The target is an OsmC family protein from Thermococci.

Target sequence: MEEWTFYVTGKSLSDTKLLAKVRDFEVLVDEPAEIGGTDGGPNPVEYLLVALAGCLNVTIRGIAGERGISVESLGLAITGKLNPAKFQGISEEGRAGFTEVTVSVYLKTDAPKEKIEELLKEVEERCPVTDNLKNETPIRIVLKE

Starting minibinder sequence: SYYFVFIGGPNTEKSKKKDKEFFEAFERFDKKDKAAANSSKKKKLAIFDEYHREMMAINKKYQ

In silico complex, binder last:
Amino acid sequence: MEEWTFYVTGKSLSDTKLLAKVRDFEVLVDEPAEIGGTDGGPNPVEYLLVALAGCLNVTIRGIAGERGISVESLGLAITGKLNPAKFQGISEEGRAGFTEVTVSVYLKTDAPKEKIEELLKEVEERCPVTDNLKNETPIRIVLKE
Amino acid sequence: SYYFVFIGGPNTEKSKKKDKEFFEAFERFDKKDKAAANSSKKKKLAIFDEYHREMMAINKKYQ
């Protein structure tokens, strides 16, 4: 099975703004004004939670379809917590990223509870963005001459 | 039937209350959204905006 490759190109517009292009879509990334941004778009960690929500939606609906489970309504709410101190350079201790991500799933269906529990367990295993948040992914940052 | 998936974080009395409020907010939204199935895009977006504001308030309440 061949791997899929995904591409993002970014252009820095200011200290806090980045214009990213993904295929024919444009995405503006910024920071809230209270931490020096211009509030022109979601910040980077907010986009990560949006990606998680989008991936869970596709994975839930896909596996529900495989299992013959109806999806009358599907709602997702996600909360992430992080301590900004390491990012801000105030501390060298702890981790810079989310220490807790909580997903609440509202699923209206006629399937029995046991089938829904089985569905959601498989969703956690097969969702790519959930996997990226739960496991290490090699990242290389290089300076090109 | 409704289900709650918890990925990360503690399963506390505070988080259970927060989840109940999320559930109730989505239920209110879902009813309005279904009732507005044949309505304009503007009206559908307004219903979703109301739901979003409720969710933001719940998140702030349980910070």

All structures and binding effects described here were predicted by computation, and none was measured.

## Mutant 1: Y2I+V5I

The predicted effect of Y2I+V5I on binding, judged against the starting design, was neutral. Both mutations lay in the binder's strand. I2 rested against target K108, as the tyrosine had. V5 had only grazed the target, whereas I5 formed a backbone hydrogen bond with target V105 and reached the hydrophobic helix residues I116 and L120. Binder Y3 also gained contacts, yet these additions brought no clear advantage, and the starting design was kept.

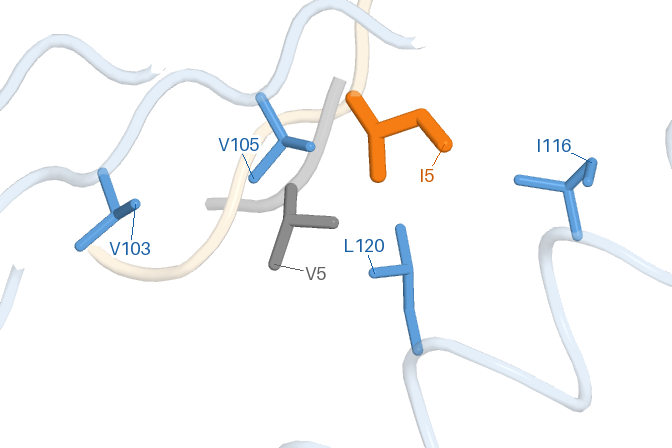
V5I, with the old side chain in gray, the new one in orange, and target V103, V105, I116 and L120 in blue. Throughout, dashed lines are the polar contacts of just the one model drawn; the discussion ignores those that don't recur across predictions.

## Mutant 2: Y3W+G9N+D30N

Y3W+G9N+D30N gave a large loss of predicted affinity. It enlarged a strand aromatic near target V105 to L107, replaced a flexible loop glycine, and neutralized the first-helix aspartate that had hydrogen-bonded to target S73. The mutant could not be placed reliably on the target, so the cause remained unclear.

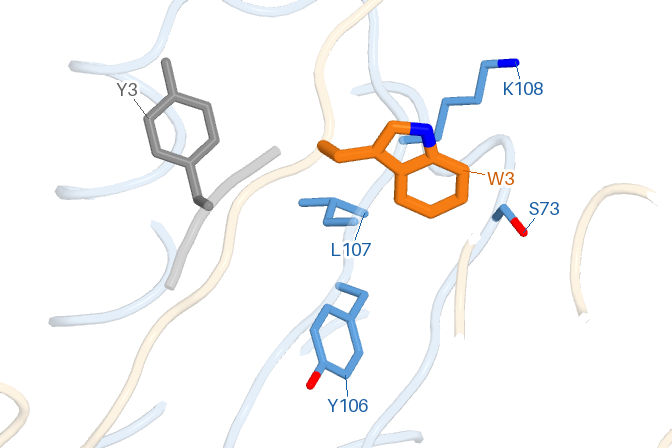
Y3W near target S73, Y106, L107 and K108, with the old binder laid onto the new pose.

## Mutant 3: Y3L+K18S+F26H

Following Y3L+K18S+F26H, the binder was predicted to bind more weakly. Binder Y3 and K18 had made only glancing contacts, but F26, in the first helix, had covered target S73, L74, G75 and Y106. Disturbing that patch was a plausible cause, although no dependable bound structure emerged to confirm it.

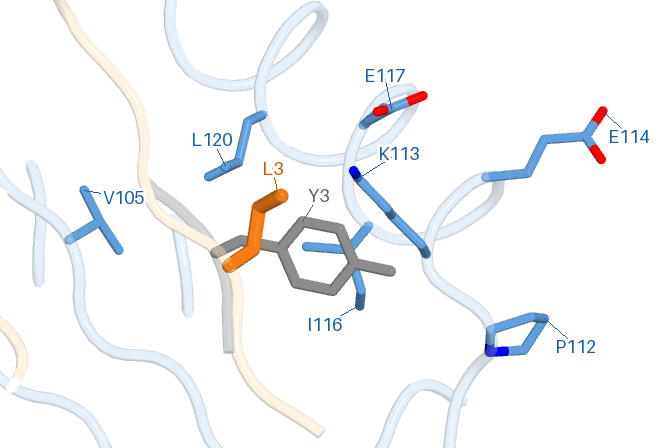
Y3L with target residues including V105, K113, I116 and L120.

## Mutant 4: Y2M+Y3M+D30R

With Y2M+Y3M+D30R, computed affinity for the target worsened sharply. Two strand rings, one of which had lain against target K108, became flexible chains, and the short acidic partner of target S73 became long and positive. Either change could have hurt, but the binding geometry was too uncertain to say which did.

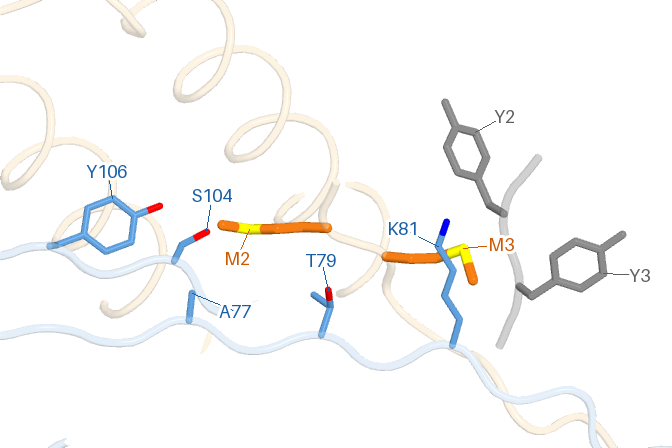
Y2M+Y3M near target A77, T79, K81, S104 and Y106, with the old binder superposed on the new pose.

## Mutant 5: F26H

The effect of F26H alone was a reduction in predicted binding. Histidine keeps a flat ring but is smaller and more polar than phenylalanine. Its contacts could not be assigned, but the result suggested that the surface around target L74, G75 and Y106 preferred a broad nonpolar face. Glycine has no side chain, so it can leave room for a ring to lie close to the backbone.

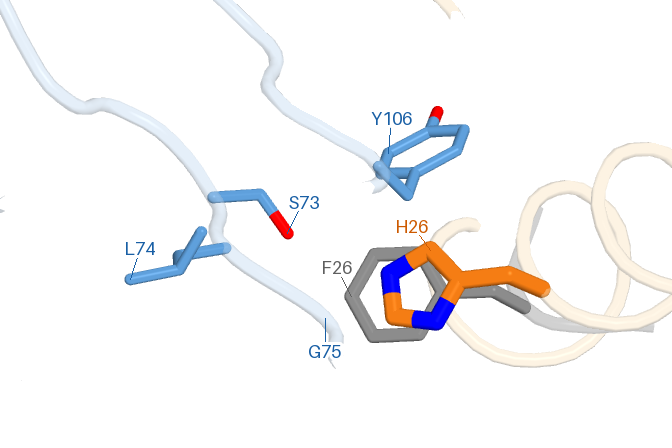
F26H with target S73, L74, G75 and Y106.

## Mutant 6: F4K

F4K left predicted affinity about level with the best design so far, still the starting sequence. The strand phenylalanine had skimmed target V103 to V105. The lysine lay against target Y106, as its long aliphatic stem allows, and binder Y3 gained hydrogen bonds to the backbone of target L107 and A111. The mutation was tolerated but not carried forward.

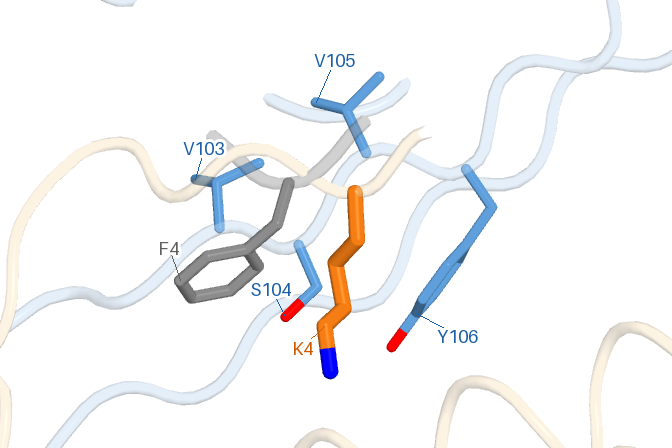
F4K with target V103, S104, V105 and Y106.

## Mutant 7: F22L

Following F22L, the binder was expected to bind about as strongly as before. This first-helix position lost its packing against target A77 and only brushed Y106. Binder F26 lost contact with target S73, while S1 and Y3 in the binder's strand gained hydrogen bonds. The ring at position 22 thus appeared dispensable, though the leucine was not retained.

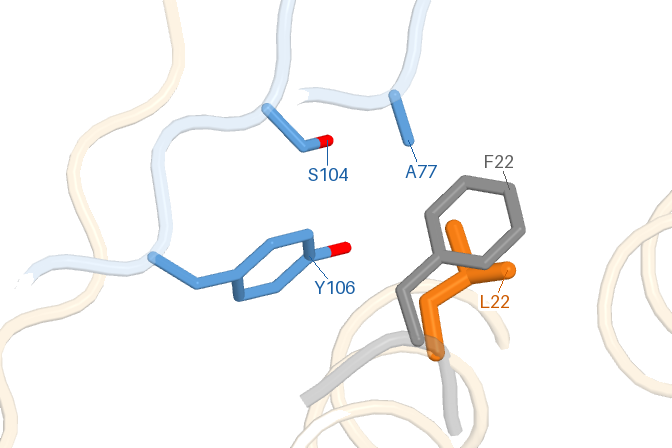
F22L with target A77, S104 and Y106.

## Mutant 8: Y3F+F26H

With Y3F+F26H, predicted affinity fell. Y3F removed a hydroxyl from the binder's strand, and the modelled complex was unreliable. Because F26H alone had caused a comparable decline, the mutant said little about that hydroxyl.

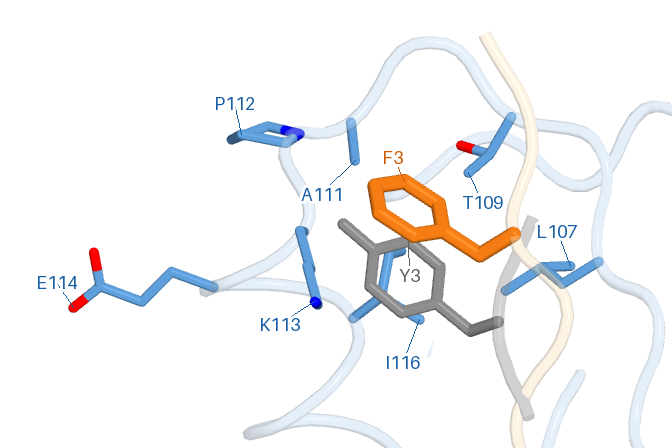
Y3F with target residues including L107, T109, A111 and I116.

## Mutant 9: Y2W+F26L

The computed effect of Y2W+F26L on binding was a large reduction. A bulkier ring replaced the tyrosine beside target K108, and a branched side chain replaced the ring over target G75. No trustworthy pose resulted. Hydrophobicity alone may not have sufficed at position 26, but the tryptophan could also have been responsible.

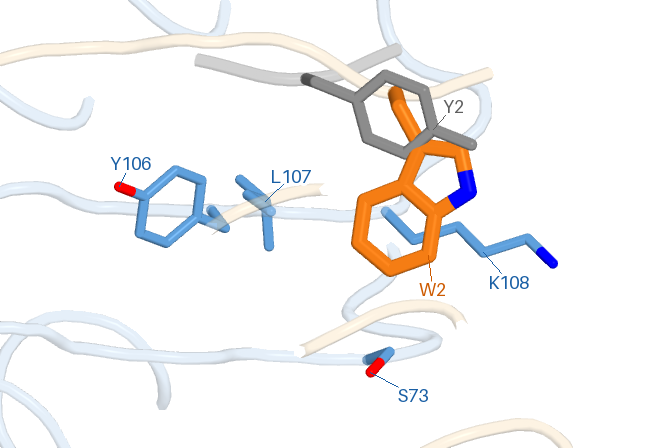
Y2W with target S73, Y106, L107 and K108.

## Mutant 10: I7T+F22G

I7T+F22G produced a gain in predicted affinity and became the best design so far. Strand position 7 traded light contact with target V101 and T102 for equally light contact with V103. Position 22 gave up its side chain and its packing on target A77. These contacts did not explain the gain, and neither mutation was tested alone.

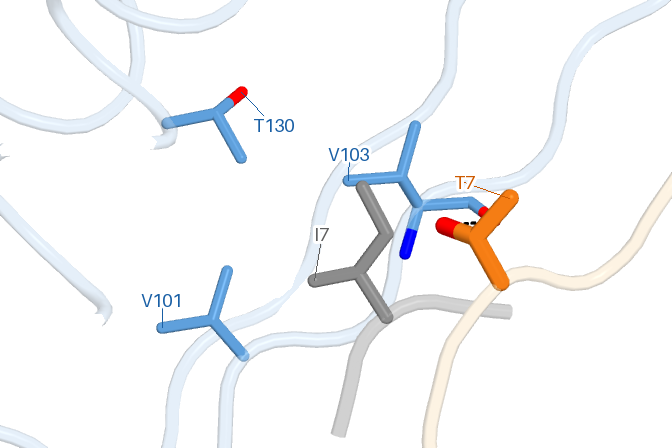
I7T with target V101, V103 and T130.

## Mutant 11: S1Y+T7M+Y51M

Following S1Y+T7M+Y51M, the binder was predicted to bind more weakly than mutant 10. Y1 made only marginal contact around target K108, and position 51, in the second helix, lost its slight contact with target Y106. M7 packed against target V101 and binder G9 gained a hydrogen bond to target E100, so the contacts offered no clear reason for the decline.

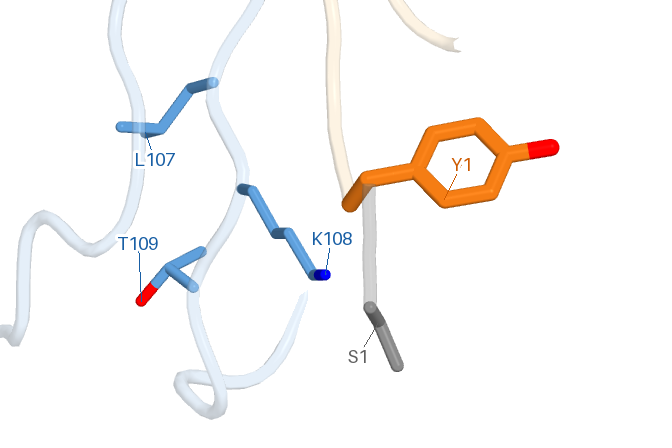
S1Y with target L107, K108 and T109.

## Mutant 12: T7S+K18R+F26M

With T7S+K18R+F26M, modelled affinity dropped steeply. The first two mutations were conservative changes at positions that scarcely met the target, while the third removed the ring facing target G75 and Y106. Although the new contacts were uncertain, the earlier losses involving position 26 made F26M the likeliest cause.

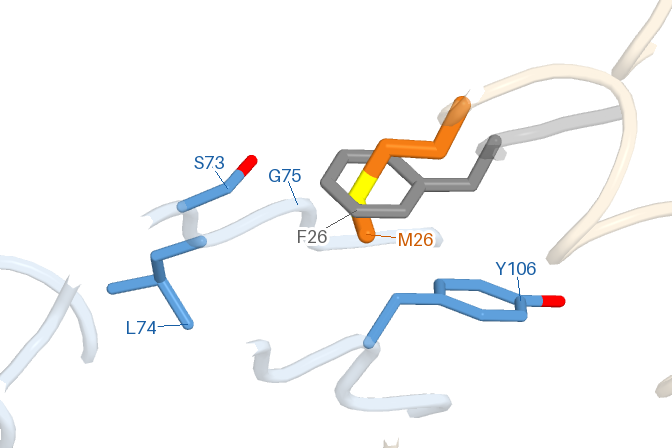
F26M with target S73, L74, G75 and Y106.

## Mutant 13: F6K

The predicted effect of F6K, judged against mutant 10, was an improvement, and the mutation was carried forward. The phenylalanine had hardly engaged target V103 and S104, whereas the lysine packed against T102. Elsewhere, binder Y3 reached target I116, F4 met target S104, and the G9 backbone hydrogen-bonded to target T102. A flexible side chain with a charged tip may have suited this small, polar threonine and serine surface better than a rigid ring, letting the whole strand settle.

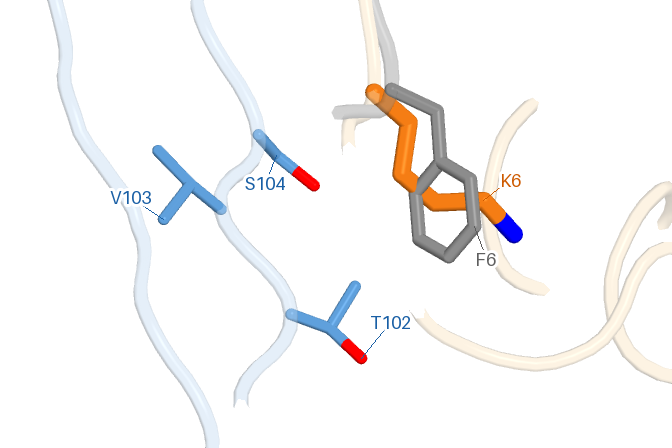
F6K with target T102, V103 and S104.

## Mutant 14: Y3H+K6T+P10N

Y3H+K6T+P10N brought a large predicted loss of affinity. In the best design so far, Y3 had paired with the backbone of target L107, hydrogen-bonded to that of A111, and nestled against T109, K113 and I116. H3 lay on target Y106 instead, while binder Y2 left target K108 and took over several of those contacts, suggesting that the strand had slipped in register. Position 6 exchanged packing on target T102 for a backbone bond to V103, and loop position 10 lost a faint contact with target E100.

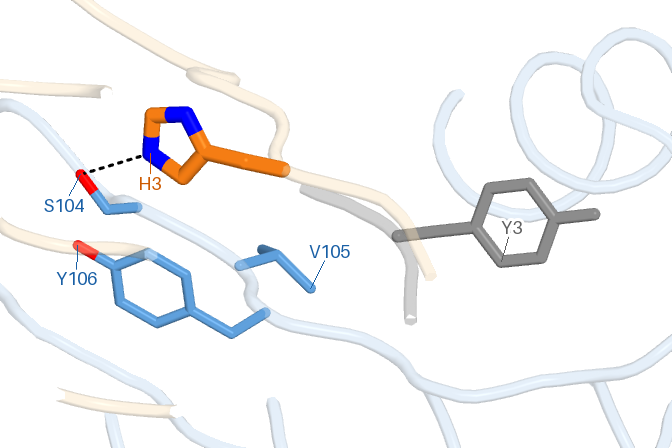
Y3H near target S104, V105 and Y106, with the old binder overlaid on the new pose.

## Mutant 15: K18N+N59Y

Following K18N+N59Y, predicted binding was about as strong as for mutant 13. Both original residues had lightly touched target T79. N18 no longer reached it, while the larger Y59, in the second helix, packed against it. The changes may have cancelled out or simply mattered little, and neither was kept.

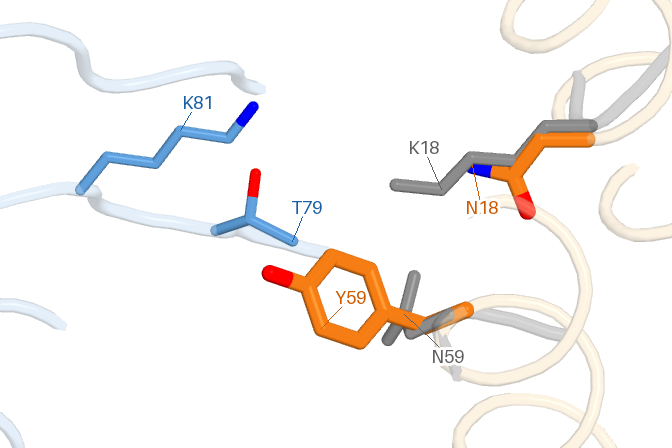
K18N+N59Y with target T79 and K81.

## Mutant 16: T7I+T12N+E27I

With T7I+T12N+E27I, computed affinity improved, making this the best design so far. The restored I7 kept the backbone hydrogen bond that T7 had by then formed with target V103. Loop position 12 and helix position 27 had no stable target contact before or after. Binder K34 exchanged a salt bridge with target E72 for a hydrogen bond to its backbone, and G9 lost its bond to target T102. The contacts left the gain unexplained.

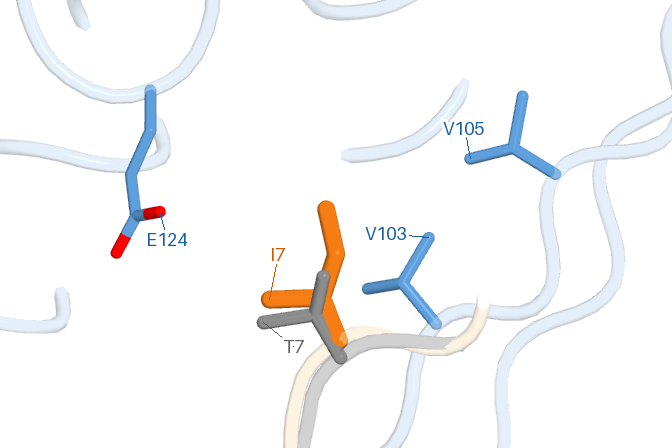
T7I with target V103, V105 and E124.

## Mutant 17: D30L

The effect of D30L, judged against mutant 16, was a large reduction in predicted binding. Leucine packed against target S73 and K108 but could not replace the aspartate's hydrogen bond to S73. Binder K34 also lost its bonds to target E72 and S73 and sat close to the like-charged target K108. The aspartate had probably both anchored the helix and offset the nearby positive charges.

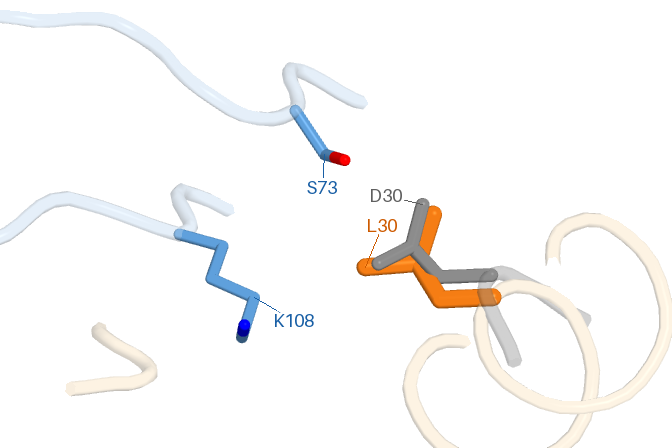
D30L with target S73 and K108.

## The design and its interface

Mutant 16 was the best overall. It differed from the start by F6K+T12N+F22G+E27I and was predicted to bind far better, with a confidently modelled interface.

Final sequence: SYYFVKIGGPNNEKSKKKDKEGFEAFIRFDKKDKAAANSSKKKKLAIFDEYHREMMAINKKYQ

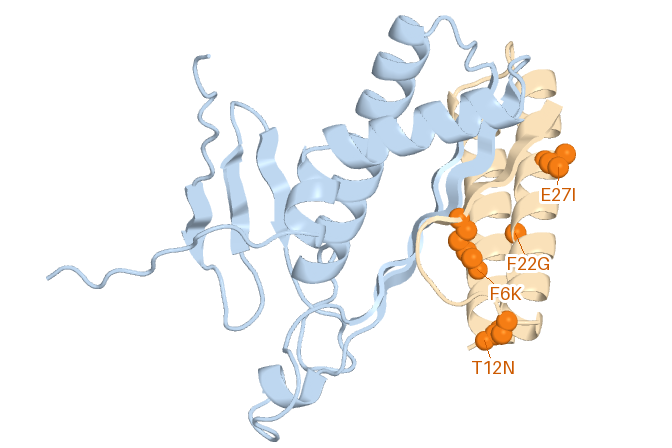
The final complex, with the target in pale blue, the binder in pale orange, and side chains that differ from the start as orange spheres.

The predictions favored a binder strand whose residues 1, 3, 5 and 7 paired with the backbone of target T109, L107, V105 and V103. On one face, tyrosine at binder position 3 and a branched hydrophobic residue at 5 reached target I116 and L120. On the other, binder Y2 met target K108, position 4 accepted phenylalanine or lysine against target Y106, and position 6 did better with lysine than phenylalanine beside target T102.

In the helices, the predictions favored phenylalanine at binder position 26 over target L74, G75 and Y106, with the binder's nonpolar F23 and M55 also against Y106. Target S73 and E72 called for polar partners, supplied by binder D30 and K34, while position 22 needed no large side chain. The changes to avoid were replacing F26 or D30 and, less certainly because it was never mutated alone, replacing Y3.